Binder variants against a bifunctional nuclease family protein

The target is a bifunctional nuclease family protein from Clostridia.

Target sequence: MIEMKAKMVALDQNNHCVVVLSDMEEKMLLPIWIGILEAHSITLQLTGEKPPRPMTHDLFIELCRETESKVEKVVISDMNEDTYIAEIHLDVKGEEKIMDSRPSDAIAIALRSNARIFMEDRMVEYTHSPEDFLQVEDESGDDGNILH

Starting binder: GPIEFPKRPPSEYAKLQRATRRALRRVGMKPSELPFRIIPFIGESEDDIEKLILLVIRLYAARQ

Here is the predicted structure of the unmutated complex.
């Protein structure tokens, strides 16, 4: 498994939002299409803002606390039929339990619980290299060597 | 609409604006043409924010 961290959310008012994760070495970027409500939940954690009332993901964490459960990690595990799949790994009174989840919910929960985020090695084929976005610029200062 | 996005420190806004302008310039896009709003993690470097914006621009274009 490869450890990941949340980098950014892109918000589109038409419910076509993206969360971008990277590996810890910042060599691989994993973009995941998500809904606007889940994107909003994630952005609150990215910026440290606390809403005035608990959101659904906050209630999940409180339920874990009240039931002697702990979020151990979350895993972006697979892609089936153009849909990414995630797992929430819980410790429930010393026993490991694995819950199926949307990636958006798993990420929101991981951020609230300070749990680590991973992806399975099979997910590498869906990642992008930051180098793939480099283009020859025609005017920026020190990159005036645009050619060849 | 009813979705309100978090406030950021002034220096984080300035960094985001510079990264956005650099990304838009690289792809020949006007600010009014950007179909999404960017919320980077606080403390991300300007260069990393630019790369992330470029990625997302390509993802939205490919969805057409």
């Amino acid at each position: 498994m490869i450890e990941m961290k949340a980098k950014m959310v892109a918000l589109d008012q038409n419910n076509h939002c993206v969360v971008v994760l990277s590996d810890m070495e910042e060599k691989m970027l994993l973009p995941i299409w998500i809904g606007i409500l889940e994107a909003h939940s994630i952005t609150l954690q990215l910026t440290g803002e606390k809403p005035p009332r608990p959101m659904t993901h906050d209630l999940f964490i409180e339920l874990c606390r009240e039931t002697e459960s702990k979020v151990e990690k979350v895993v972006i595990s697979d892609m089936n039929e153009d849909t990414y799949i995630a797992e929430i790994h819980l410790d429930v009174k010393g026993e490991e339990k694995i819950m199926d989840s949307r990636p958006s919910d798993a990420i929101a929960i991981a951020l609230r619980s300070n749990a680590r985020i991973f992806m399975e090695d099979r997910m590498v084929e869906y990642t992008h290299s930051p180098e793939d976005f480099l283009q020859v610029e025609d005017e920026s200062g020190d990159d005036g060597n645009i050619l060849h | 609409g009813p979705i309100e996005f978090p406030k950021r420190p002034p220096s984080e806004y300035a960094k985001l604006q510079r990264a956005t302008r650099r990304a838009l310039r690289r792809v020949g896009m006007k600010p009014s043409e950007l179909p999404f709003r960017i919320i980077p993690f606080i403390g991300e470097s300007e260069d990393d924010i630019e790369k992330l914006i470029l990625l997302v621009i390509r993802l939205y274009a490919a969805r057409q």

All structures and binding effects here are computed predictions, not measurements.

1. Problem: Is binding worse or better with E to Y at position 44 and R to L at position 58 of the starting binder? Solution: Far worse, as predicted, so the start remains the current lead. Loop residue 44 still touches target K7 but loses their salt bridge, while helix residue 58 stays against target F133. Neither swap can be blamed alone.

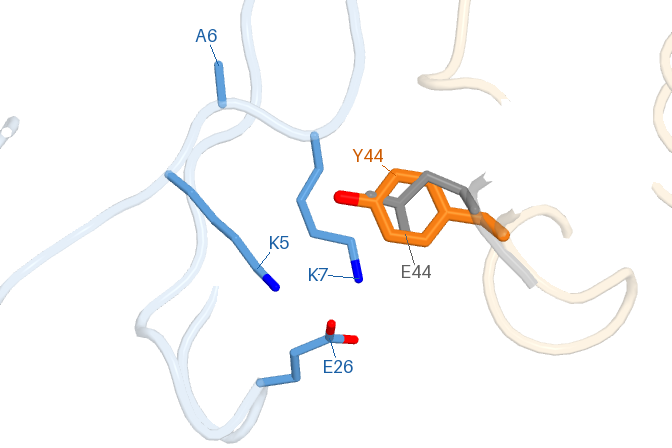
E to Y at position 44 near target K7 and E26, with the old side chain gray, the new one orange and target residues blue. Dashes in these pictures mark polar contacts in a single prediction; only those that persist from model to model count as bonds in the text.

2. Problem: Suppose the swaps are P to I at position 6 and Y to V at position 60. Is that an upgrade? Solution: No, a predicted downgrade. Loop residue 6 keeps target T47 but loses T43, L44 and E49. On the second helix, binder Y60 lies against target D12 and W33 and hydrogen-bonds to the H16 backbone; valine, smaller and without a hydroxyl, only grazes W33.

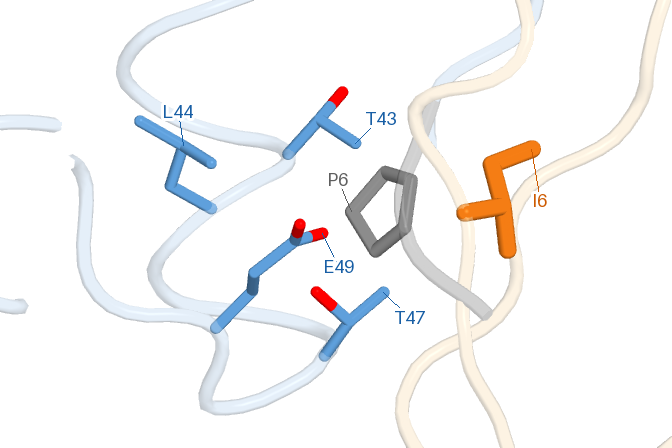
P to I at position 6, with target T43, L44, T47 and E49.

3. Problem: Any binding benefit from F to M at position 36 and V to Y at position 56? Solution: None; the pair is a large predicted liability. In the current lead, both positions touch target A10, and binder V56 also meets target M8. Tyrosine may crowd that spot, but this design cannot be placed reliably, so its contacts are unknown.

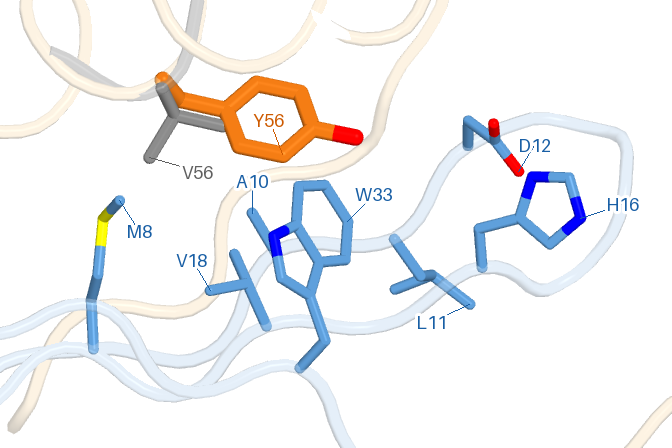
V to Y at position 56, near target M8, A10 and V18.

4. Problem: F to K at position 36 and V to M at position 56: good idea or bad? Solution: Bad; predicted binding drops sharply. Residue 36 trades target A10 for Q13 and a backbone bond to L11. Methionine reaches further, to target V18 and V20, but binder I39 and L55 lose some packing, possibly because the extra bulk shifts the fit.

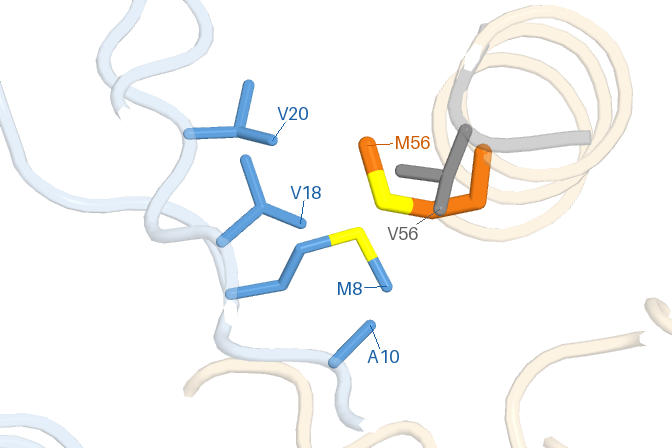
V to M at position 56, with target M8, A10, V18 and V20.

5. Problem: Is binding worse or better with F to A at position 41 and R to M at position 58? Solution: Far better in the prediction, and this design becomes the current lead. Alanine keeps the backbone bond to target K7 and contact with L46, while neighboring binder I42 gains a backbone bond to that leucine. The smaller side chain may let the loop settle closer, though methionine also adds contact with target H128.

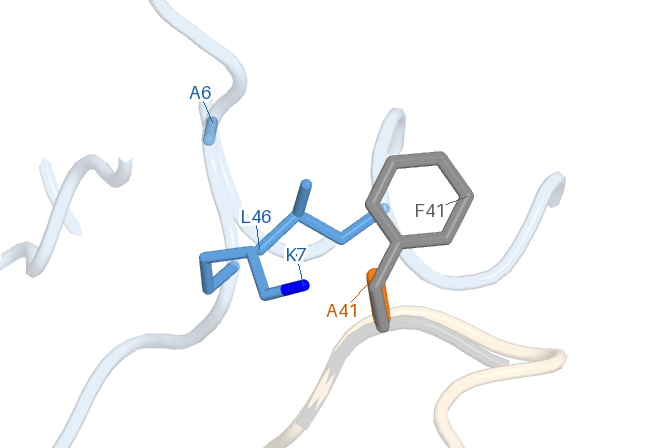
F to A at position 41, with target A6, K7 and L46.

6. Problem: Would R to K at position 37 and I to K at position 39 be an upgrade? Solution: No, a predicted wash, and neither is kept. These strand positions retain their backbone hydrogen bonds to target L11 and V9, respectively. Such pairing needs no particular side chain, which may explain the tolerance.

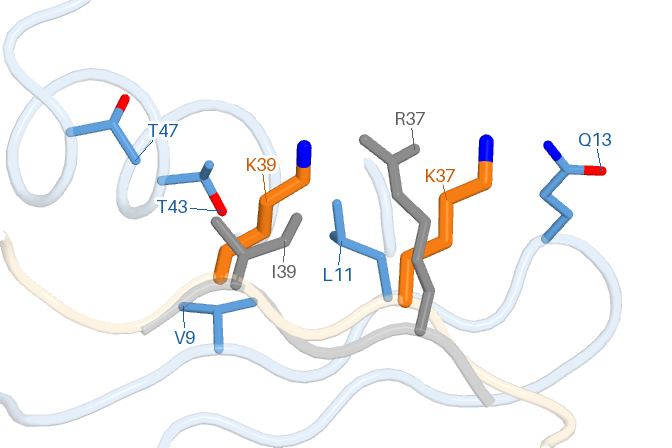
R to K at position 37 and I to K at position 39, near target V9, L11 and T43.

7. Problem: Any benefit from E to P at position 4 and F to E at position 5? Solution: No predicted benefit or harm, so the current lead stands. Residue 4 loses its backbone bond to target H40, and residue 5 leaves target L11 and the helix around A39. This end of the binder may contribute little despite its contacts.

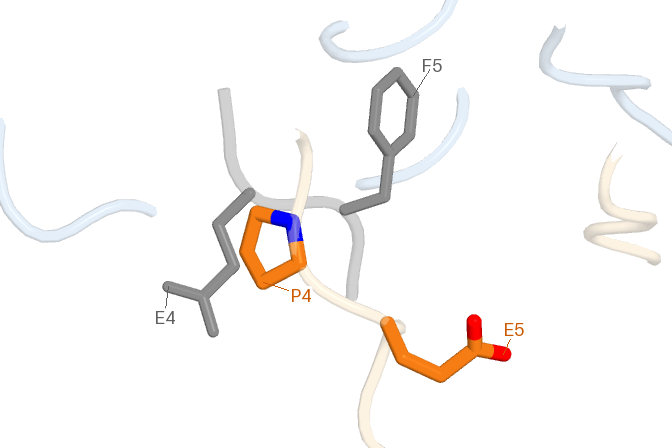
E to P at position 4 and F to E at position 5, with the old binder laid onto the new pose.

8. Problem: P to E at position 40 and V to I at position 56: good idea or bad? Solution: Bad; expected binding falls steeply. Binder P40 only brushes the target, while V56 sits against target M8 and A10. Crowding by isoleucine is plausible, but no dependable pose emerges, and the new charge on the strand could also matter.

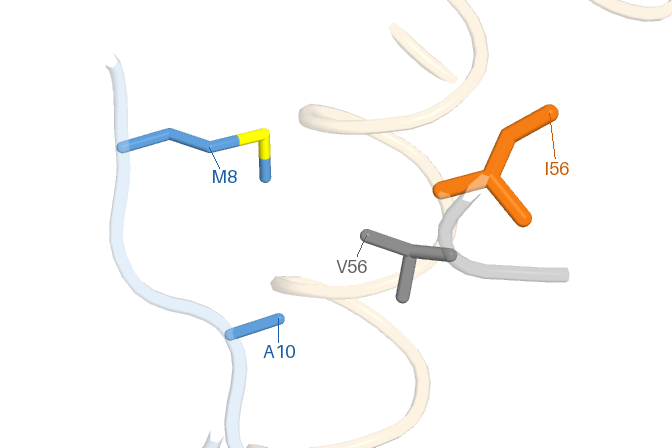
V to I at position 56, laid onto the earlier design's pose beside target M8 and A10.

9. Problem: Is binding worse or better with L to W at position 54 and Y to I at position 60? Solution: It is predicted to be far worse. Tryptophan keeps target F133 and adds L134. Isoleucine, however, loses tyrosine's hydrogen bonds to the target backbone at A10 and H16 and scarcely reaches D12 or W33, making it the likelier cause.

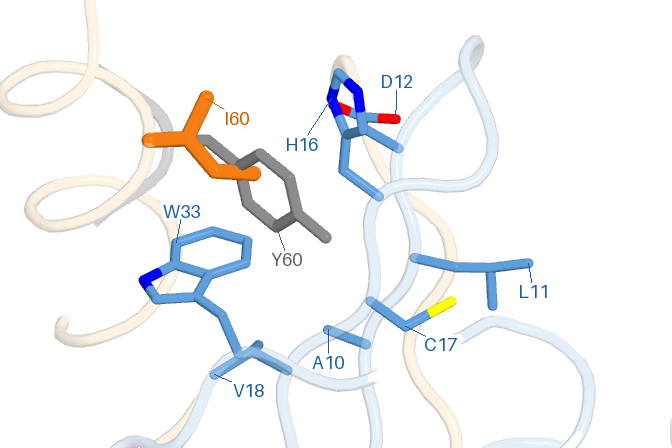
Y to I at position 60, near target A10, D12, H16 and W33.

10. Problem: Suppose a design has K to R at position 51 and Y to R at position 60. Is it an upgrade? Solution: No, a modelled downgrade. Binder R51 gains target L134, but R60 holds no stable contact. A flexible, charged chain seems a poor substitute for the ring beside target H16 and W33.

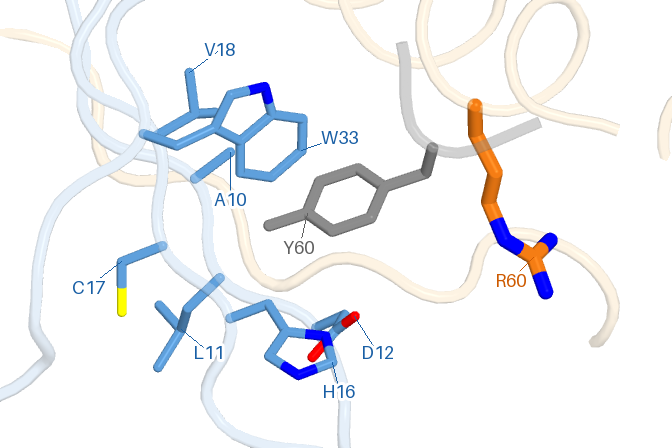
Y to R at position 60, near target D12, H16 and W33.

11. Problem: Any benefit from I to A at position 38 and M to R at position 58? Solution: Yes, a predicted benefit, making this the current lead. Alanine still touches target M8, which binder P40 and I53 now also pack against, suggesting a closer fit. The restored arginine keeps target F133 but gives up H128. The two swaps' contributions cannot be separated.

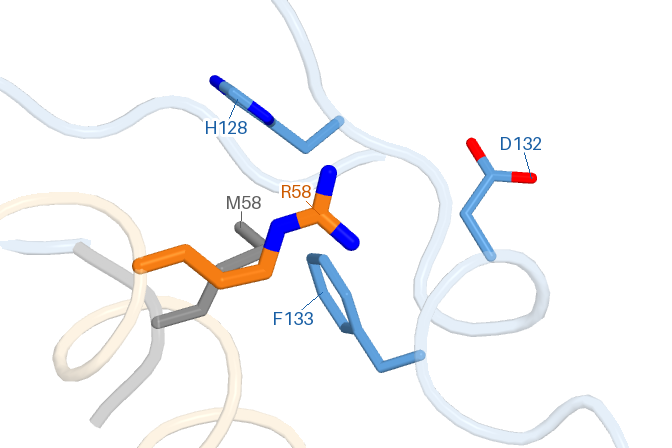
M to R at position 58, with target H128, D132 and F133.

12. Problem: R to L at position 26 and D to Y at position 48: good idea or bad? Solution: Neither, really; predicted binding holds steady, and the current lead stays. Residue 26, on the first helix, nearly loses target L134. Tyrosine exchanges a salt bridge with target K7 for packing on K7 and E26 and a hydrogen bond to S22, perhaps an even trade.

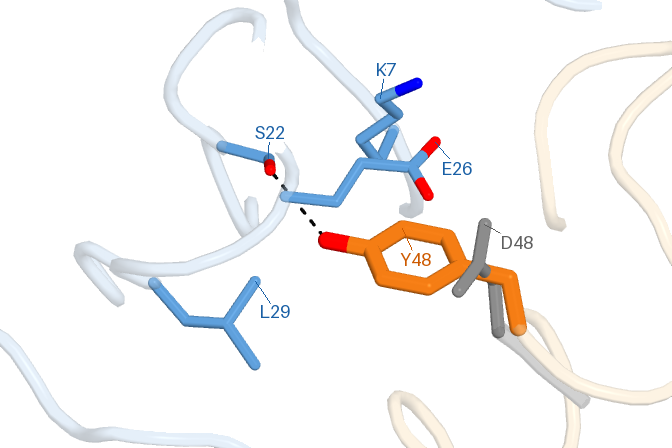
D to Y at position 48, with target K7, S22, E26 and L29.

13. Problem: Is binding worse or better with E to L at position 44 and D to T at position 48? Solution: Neither; computed binding is about the same, and the swaps are set aside. Both original acids form salt bridges with target K7 but lie near target E26. Removing them may cost as much attraction as it relieves repulsion, and threonine also hydrogen-bonds to E26.

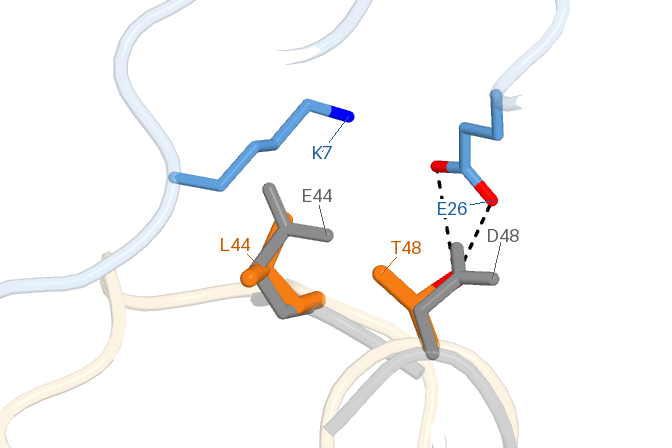
E to L at position 44 and D to T at position 48, with target K7 and E26.

14. Problem: Would E to H at position 4 and A to K at position 41 be an upgrade? Solution: No, more of a wash in the prediction, so neither is carried forward. The backbone bonds to target H40 and K7 persist, as does contact with L46. Flexible lysine apparently fits this loop about as well as alanine.

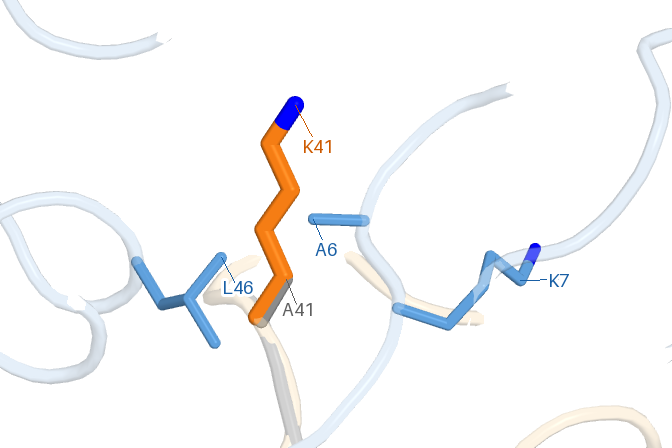
A to K at position 41, with target A6, K7 and L46.

15. Problem: Any benefit from I to V at position 3 and E to Y at position 44? Solution: None; they are a predicted liability. Valine keeps target H40 but loses I36, and target K7 loses its salt bridges to binder positions 44 and 48. Removing both acids is tolerated in design 13, so lost charge pairing alone does not explain the drop.

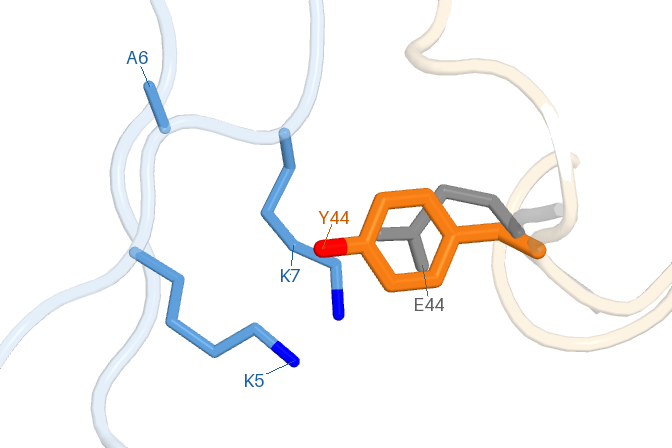
E to Y at position 44, with target K5, A6 and K7.

16. Problem: E to L at position 44 and I to V at position 53: good idea or bad? Solution: Neither; expected binding holds steady. Valine still meets target M8, and leucine rests on target K7. That lysine's salt bridges to the binder disappear, again suggesting they are dispensable.

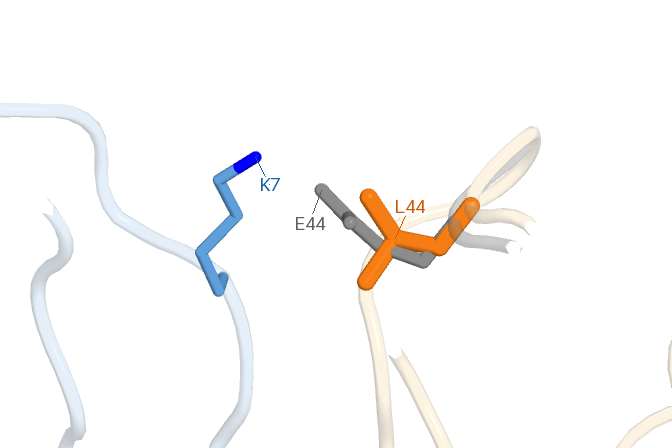
E to L at position 44, beside target K7.

The best overall is design 11, predicted to bind far better than the start. It carries I to A at position 38 and F to A at position 41, with position 58 back to arginine.

Final binder: GPIEFPKRPPSEYAKLQRATRRALRRVGMKPSELPFRAIPAIGESEDDIEKLILLVIRLYAARQ

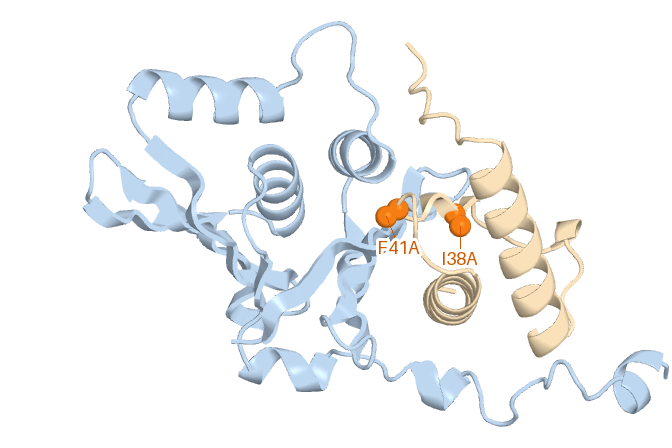
The final complex, with the target pale blue, the binder pale orange and side chains that differ from the start as orange spheres.

The predictions favor a binder whose positions 37, 39 and 41 pair, backbone to backbone, with target L11, V9 and K7. Lysine is tolerated at those positions, while alanine at 38 and 41 accompanies the gains. The second helix supplies hydrophobic packing: binder L52 and L55 on target V20 and L29, binder L54 on target F133, and binder L59 on target P31 and W33.

They also favor a compact valine at 56, against target M8 and A10, and tyrosine at 60, offering a ring to target W33 and a hydrogen bond to the nearby backbone. Larger residues at 56, nonaromatic residues at 60 and tyrosine at 44 are best avoided, although each appears only alongside another swap. Binder positions 4 and 5 and the salt bridges to target K7 seem more negotiable.